# Fitting a nanobody to the helices of BUD31

The site on Protein BUD31 homolog posed a mixed chemical problem. Its helices and neighbouring loops set leucines among acidic and basic side chains, so a binder had to cover greasy surface without stranding charged groups away from water.

Target sequence: MPKVKRSRKPPPDGWELVEPTLDELDQKMREAETEPHEGKRKVESLWPIFRLHHQRSRYIFDLFYKRKAISRELYKYCIRGGYADKNLIAKWKKQGYENLCCLRCIQTRDTNFGTNCICRVPKGKLEVGRIIECTHCGCRGCSG

Starting nanobody: EVQLVESGGGLVQAGGSLRLSCVASGITLSNSLTAWYRQPPGNERDWVATIKNEYSIYADSVKGRFTVSRDNAKNTLYLQMNSLEPEDTATYYCWDYKNDIWGQGTLVTVSS

Structure prediction before any mutation:
């Protein structure tokens, strides 16, 4: 996950439109990193980090690619500053990956059989009653 | 019920002015990222301007001619369009990021 870093260049036009939301999400991520996880499984303590990373990247993706509501300069500034993950965004542009929850879910080296995370399995291909729970973010499916 | 309703469209001669309104109900526009888009006949919807709080940005094609503003007391987003040109002919839509909702649009026709 890219870390937010301060740019030496002045921000482009429109930075003030997006900065409050990006700062809020970054602050929530810092709080989640220090939050007590008493009564939680170890994997659940990381779910907020992955969810917030997804949310921050999705905010910038939606504004630039879906709505064209911010400039390319502002988009690049957010990427260079670590506010959005360019590799995750690149996957969202590909058919079948539009809702991918994180890049770890398609890294087959992290599974016992070289397969994607269970959250990538379409619901119709699951055994009846099988509960989908992503190990990284806790989502109920992102194959969508 | 959450909705956005645009109004103020009509027929205007080139060089003229119009002010569009977008009234929100069921949501509050203050501090929301909101935008105007337009869809020329037979074409895709194009971005026009975005506003959040006191800050706004504009598409190059409308800079200096259009101004977006908001009246929080009336929960209304405005688009002031000056020096209108025939290529500004389009249905204009407002959009709210937080709720991902659109208005039904208001038609602006600019005659030469």
């Amino acid at each position: 996950m890219p870390k937010v870093k301060r740019s030496r260049k002045p921000p482009p036009d429109g930075w003030e439109l997006v900065e409050p939301t990006l700062d809020e999400l970054d602050q929530k991520m810092r709080e989640a990193e220090t939050e007590p996880h008493e009564g939680k499984r170890k994997v659940e303590s990381l779910w907020p980090i992955f969810r917030l990373h997804h949310q921050r990247s999705r905010y910038i993706f939606d504004l630039f690619y879906k709505r064209k509501a911010i400039s390319r300069e502002l988009y690049k500034y957010c990427i260079r500053g670590g506010y959005a993950d360019k590799n995750l965004i690149a996957k969202w542009k590909k058919q079948g990956y539009e809702n991918l929850c994180c890049l770890r879910c398609i890294q087959t080296r992290d599974t016992n059989f070289g397969t994607n995370c269970i959250c990538r399995v379409p619901k119709g291909k699951l055994e009846v009653g099988r509960i989908i729970e992503c190990t990284h973010c806790g989502c109920r499916g992102c194959s969508g | 019920e959450v909705q956005l309703v645009e109004s103020g469209g009509g027929l205007v001669q080139a060089g003229g002015s119009l002010r569009l309104s977008c009234v929100a109900s069921g949501i509050t526009l203050s501090n929301s990222l909101t935008a105007w888009y337009r869809q020329p006949p037979g074409n895709e919807r194009d971005w026009v301007a975005t506003i959040k709080n006191e800050y706004s940005i504009y598409a190059d094609s409308v800079k200096g001619r259009f101004t977006v503003s908001r009246d929080n007391a009336k929960n209304t987003l405005y688009l002031q369009m000056n020096s209108l040109e025939p290529e500004d002919t389009a249905t204009y839509y407002c959009w709210d990021y937080k709720n991902d909702i659109w208005g039904q649009g208001t038609l602006v026709t600019v005659s030469s």

Residues are numbered sequentially along each chain, not by an antibody scheme. All structures and binding effects were computed, not measured, and may be mistaken.

At the start, the binder's CDR2 loop lay against target Leu17, CDR1 touched target Leu63, and CDR3 met target Tyr59, Leu63 and Arg67. This nanobody was the first baseline, the running best on which new designs were built and judged.

## CDR2 and the target's Leu17

If L33D/T50R/Y55W were made, binding would probably be severely compromised. Binder Leu33 had rested on target Leu63, while binder Thr50 and Tyr55 had touched target Leu17, with Thr50 also hydrogen-bonding to the backbone of target Ala69. The design had no reliable bound model, but placing two charges beside leucines may have been costly.

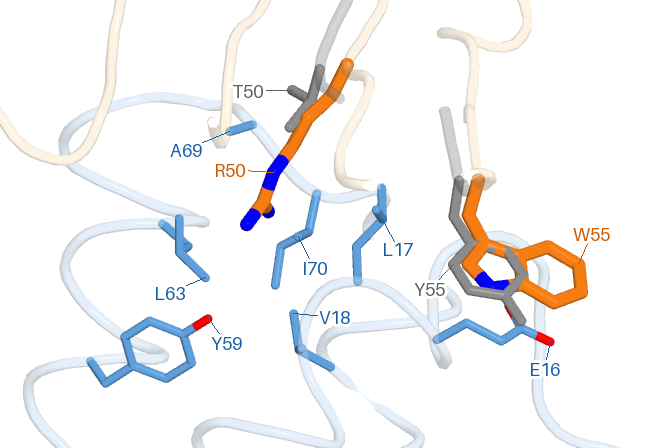
T50R/Y55W near target Glu16, Leu17 and Ala69, with old side chains gray, new ones orange and target residues blue. Dashes in these pictures mark polar contacts in a single prediction; only those that persist from model to model count as bonds in the text.

The K52F/W95E design's predicted grip was far looser than the baseline's. Binder Lys52 had lain against target Leu17 and Pro20, and binder Trp95, in CDR3, against target Arg67. Glutamate can pair with arginine, but it lacks the broad face that tryptophan offers. The new contacts were uncertain, and neither swap could be blamed alone.

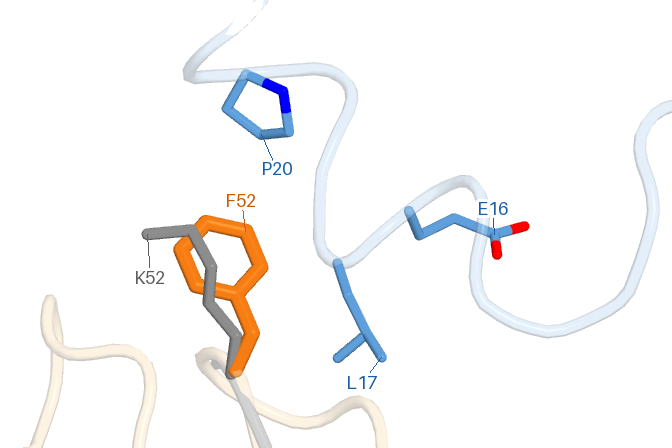
K52F, overlaid on the earlier pose, near target Glu16, Leu17 and Pro20.

## CDR3 and the target's Tyr59 and Leu63

Carrying K52Y/Y97W, the binder was expected to attach less firmly. Binder Tyr97 had covered target Tyr59 and Leu63. A larger ring there, or a rigid one in place of the flexible Lys52, may have fitted poorly, though no dependable structure showed it.

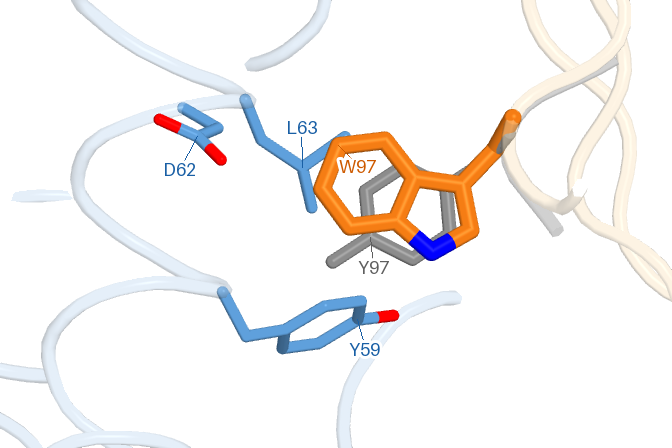
Y97W near target Tyr59, Asp62 and Leu63.

If Y55H/S56A/Y97H were made, binding would probably improve. Binder His97 kept tyrosine's contacts with target Tyr59 and Leu63, while binder His55 stayed on target Glu16 but left Leu17. Binder position 56 went from grazing target Leu17 to grazing Asp13, and binder Ile57 gained contact with target Ile70. Smaller polar rings may have eased the fit, although no swap was tested alone. This design became the baseline.

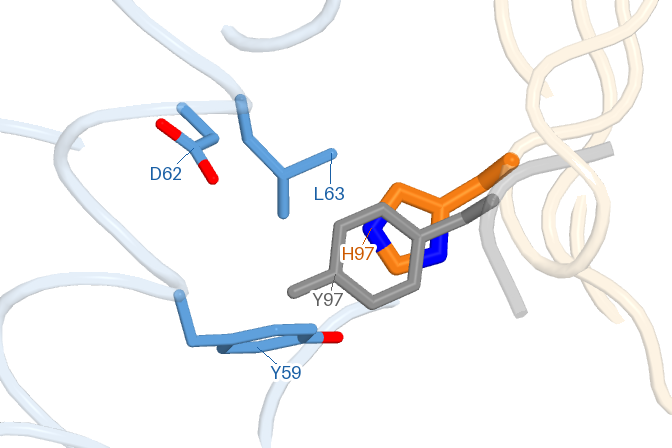
Y97H near target Tyr59, Asp62 and Leu63.

## CDR1, CDR2 and the target's leucines

The L33E/T50I/I57P design's modelled grip was much looser than that of the new baseline. Glutamate put a charge where binder Leu33 had met target Leu63, and isoleucine removed the hydroxyl of binder Thr50 near target Ala69. Proline may also have distorted the strand where binder Ile57 had touched target Asp13, Leu17 and Ile70. These remained inferences, because the design could not be placed reliably.

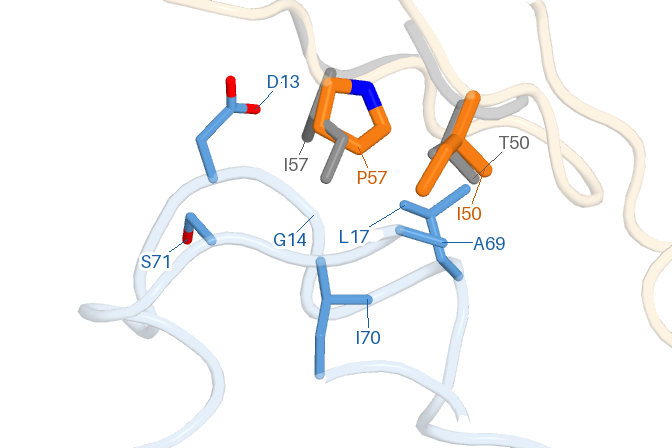
T50I/I57P, overlaid on the earlier pose, near target Asp13, Leu17, Ala69 and Ile70.

With L33Q/W95Y, the binder was predicted to attach far less firmly. Its position on the target was unresolved. Glutamine, though uncharged, may have been too polar for target Leu63, and tyrosine offered target Arg67 less ring surface than tryptophan had.

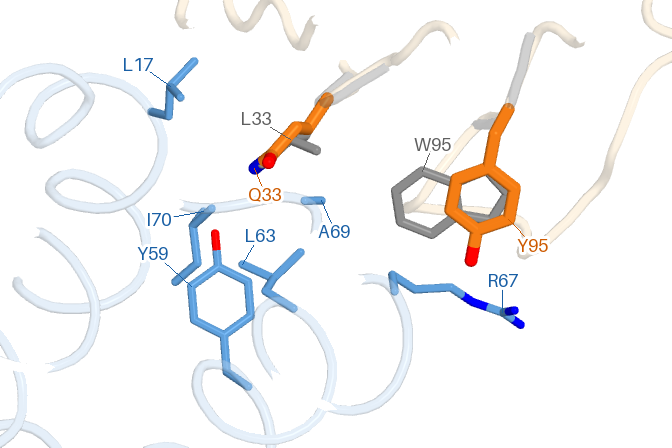
L33Q/W95Y, overlaid on the earlier pose, near target Leu63 and Arg67.

Making N31G/K52R would probably improve binding greatly. In the baseline, binder Lys52 had touched only target Leu17. Arg52 lay along target Leu17 and Pro20 and hydrogen-bonded to the target's Leu17 backbone, Thr21 and Tyr59. Arginine suits such a spot because its hydrocarbon stem can cover nonpolar surface while its tip donates hydrogen bonds in several directions.

Binder position 31, in CDR1, made no lasting contact before or after, and binder Ile57 lost touch with target Ile70. The contacts pointed to arginine as the likelier cause, but glycine could have helped by altering the loop. Both swaps joined the baseline.

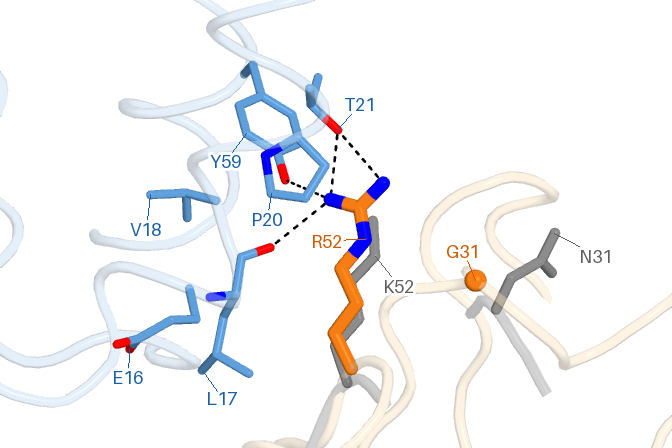
N31G/K52R with target Leu17, Pro20, Thr21 and Tyr59.

The L33Y/I51A/I57L design's computed grip was far looser than that baseline's. Binder Leu33 had by then come to span target Leu17 and Leu63, a space perhaps too tight for tyrosine. Binder Ile51 had only brushed target Leu17 but may have supported CDR2, where Ile57 met target Asp13 and Leu17. No trustworthy complex emerged to separate these effects.

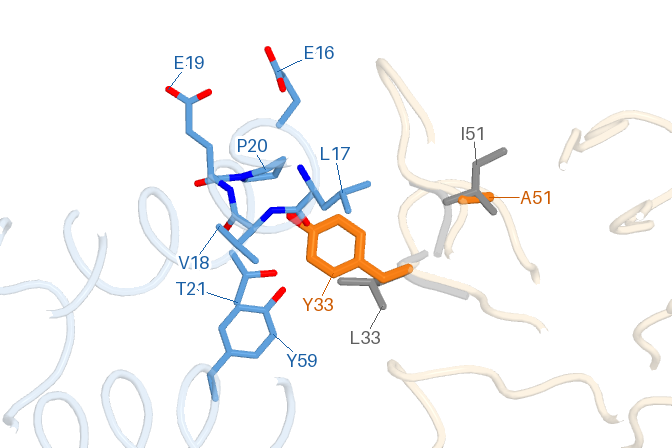
L33Y/I51A, overlaid on the earlier pose, near target Leu17, Thr21 and Tyr59.

## The target's Arg67 and the adjoining nonpolar patch

Bearing I51F/I57V/D100N, the binder was expected to hold much less firmly. Binder Asp100, in CDR3, had formed a salt bridge with target Arg67, and asparagine kept its shape but not its charge. The other swaps changed the bulk of CDR2 near target Leu17 and may also have contributed, but the new contacts could not be established.

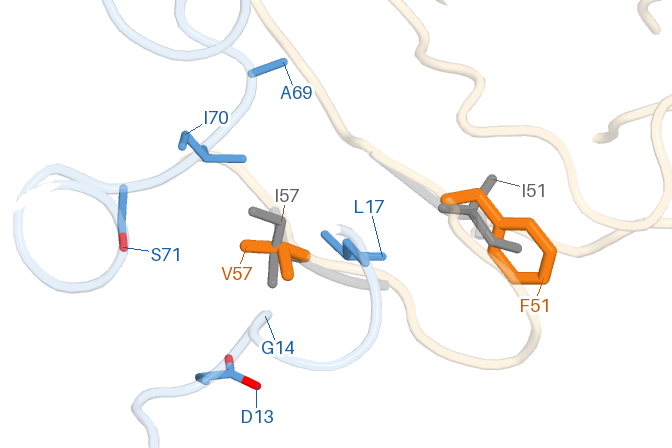
I51F/I57V, overlaid on the earlier pose, near target Asp13, Leu17 and Ile70.

If L33F/I57T/D100S were made, binding would probably suffer badly. Serine could not replace the salt bridge to target Arg67, threonine offered target Leu17 less nonpolar surface, and phenylalanine may have crowded the target's leucines. Without a credible bound model, each was only a possible cause.

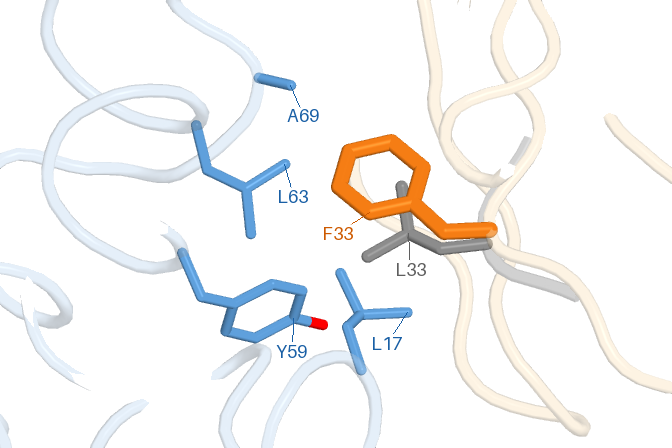
L33F, overlaid on the earlier pose, near target Leu17, Tyr59 and Leu63.

The L33R/I51M design's predicted hold was much weaker than the baseline's. Methionine was a mild change at a marginal contact, so suspicion fell on the long, charged arginine where binder Leu33 had joined target Leu17 and Leu63. The modelled arrangement was too uncertain to confirm this.

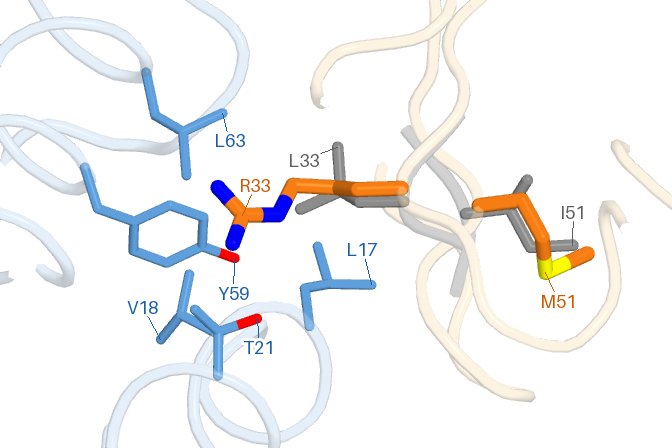
L33R/I51M, overlaid on the earlier pose, near target Leu17, Tyr59 and Leu63.

Carrying L33Y/A56V/D100E, the binder was computed to attach far less firmly. Tyrosine again added bulk by the target's leucines, and valine enlarged a residue that had skimmed target Leu17. Glutamate kept the charge that had paired with target Arg67, but on a longer arm. No clear binding geometry emerged, and retaining that charge was evidently not enough.

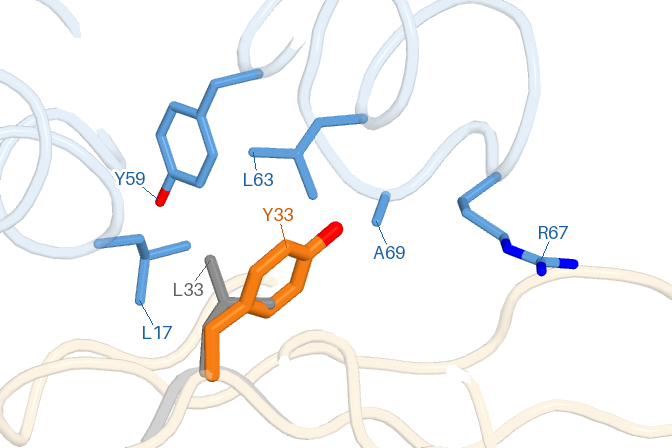
L33Y, overlaid on the earlier pose, near target Leu17, Leu63 and Arg67.

## Where CDR2 and CDR3 meet the helices

If R52K/H55Y/H97Y were made, restoring three starting residues, binding would probably be greatly weakened. The tyrosines matched the histidines' contacts with target Glu16, Tyr59 and Leu63. Lysine still touched target Leu17 but lost arginine's hydrogen bonds and its contact with target Pro20, and binder Leu33 came away from target Leu17. This supported a role for binder Arg52 and suggested that the retained Gly31 and Ala56 could not sustain the gains by themselves.

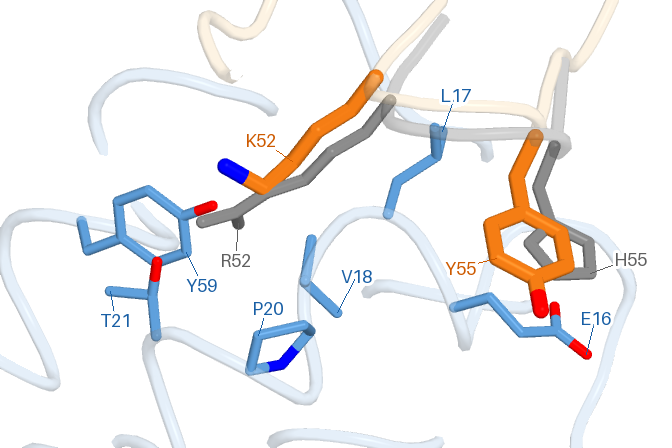
R52K/H55Y near target Glu16, Leu17, Pro20, Thr21 and Tyr59.

The R52I/D100P design's expected grip was far looser than the baseline's. Its placement was unreliable, but the chemistry suggested two losses. Isoleucine could not supply arginine's hydrogen bonds around target Thr21, and proline could not form a salt bridge with target Arg67.

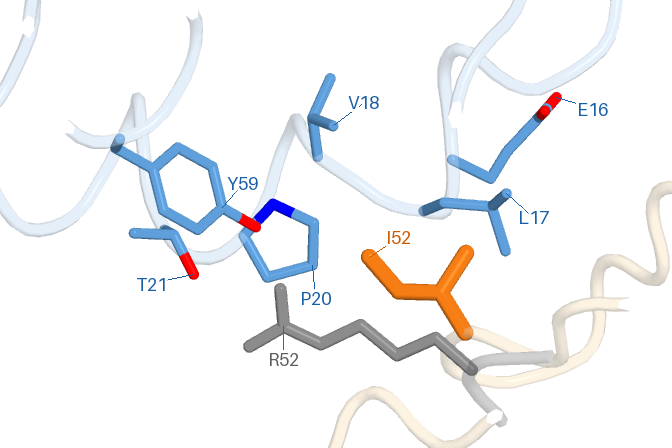
R52I, overlaid on the earlier pose, near target Leu17, Pro20, Thr21 and Tyr59.

With A56G/H97N/D100P, the binder was predicted to cling much less firmly. Proline again removed the charge facing target Arg67, asparagine replaced the ring on target Tyr59 and Leu63, and glycine may have loosened CDR2. There was no convincing structure to show which mattered most.

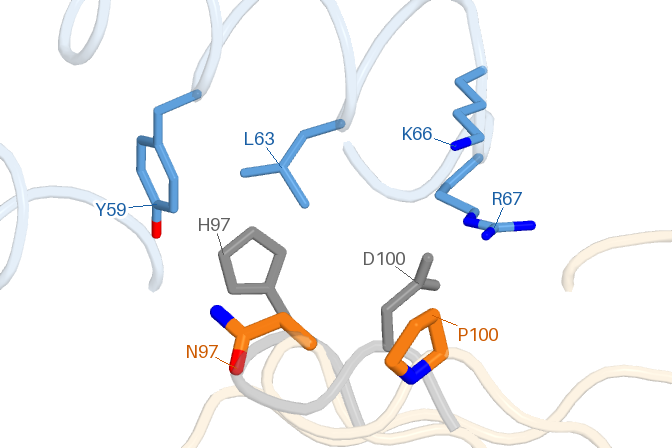
H97N/D100P, overlaid on the earlier pose, near target Tyr59, Leu63 and Arg67.

Making A56S/I57L/H97F would probably compromise binding. Yet binder Ser56 still grazed target Leu17, binder Leu57 kept target Asp13 and Leu17, and binder Phe97 kept target Tyr59 and Leu63. Binder Asp100 even gained a salt bridge to target Lys66. The contacts did not explain the decline, and the baseline stood.

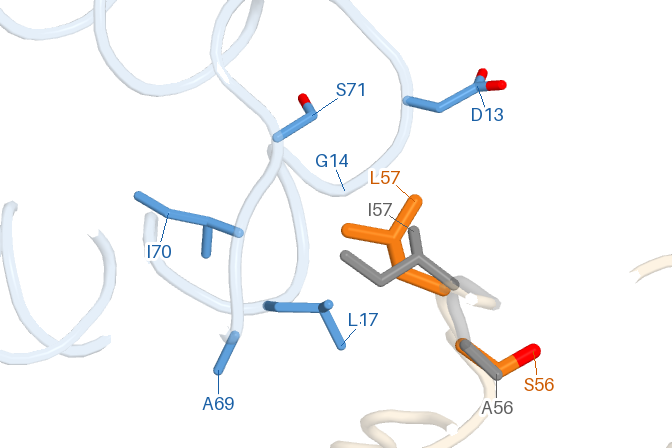
A56S/I57L near target Asp13, Leu17 and Ile70.

## The interface as a whole

The best design carried N31G/K52R/Y55H/S56A/Y97H. Its predicted binding was far better than the starting nanobody's, and its interface was modelled with moderate confidence.

Final nanobody: EVQLVESGGGLVQAGGSLRLSCVASGITLSGSLTAWYRQPPGNERDWVATIRNEHAIYADSVKGRFTVSRDNAKNTLYLQMNSLEPEDTATYYCWDHKNDIWGQGTLVTVSS

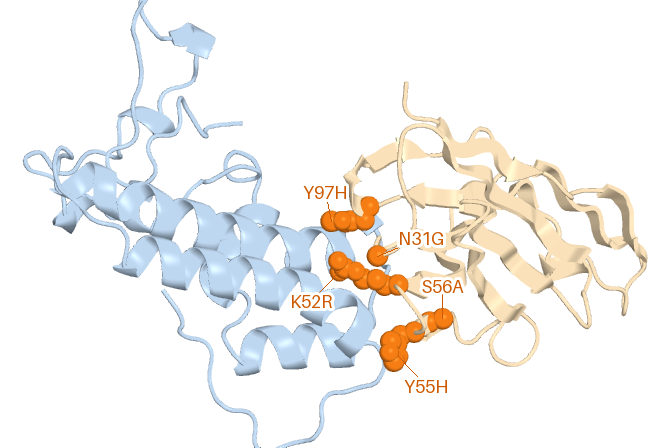
The final complex, with the target pale blue, the binder pale orange and the side chains that differ from the start as orange spheres.

The predictions favored arginine at binder position 52, covering target Leu17 and Pro20 while hydrogen-bonding to the target's Leu17 backbone, Thr21 and Tyr59. They favored histidines at binder positions 55 and 97, as a set with Ala56. Around target Arg67, the preferred binder kept the acidic Asp100 and the aromatic Trp95, together with framework Tyr37 and Trp102. Those framework residues were never varied, nor was binder Trp47, which rested on target Lys68 and Ala69.

The target's leucines appeared best served by the binder's aliphatic Leu33 and Ile57 and its small, polar Thr50. The changes to avoid were charged, polar or aromatic residues at binder position 33, aromatic or branched ones at 52, and replacements for Trp95 or Asp100. Because every design combined swaps, these preferences applied most securely to the combinations modelled.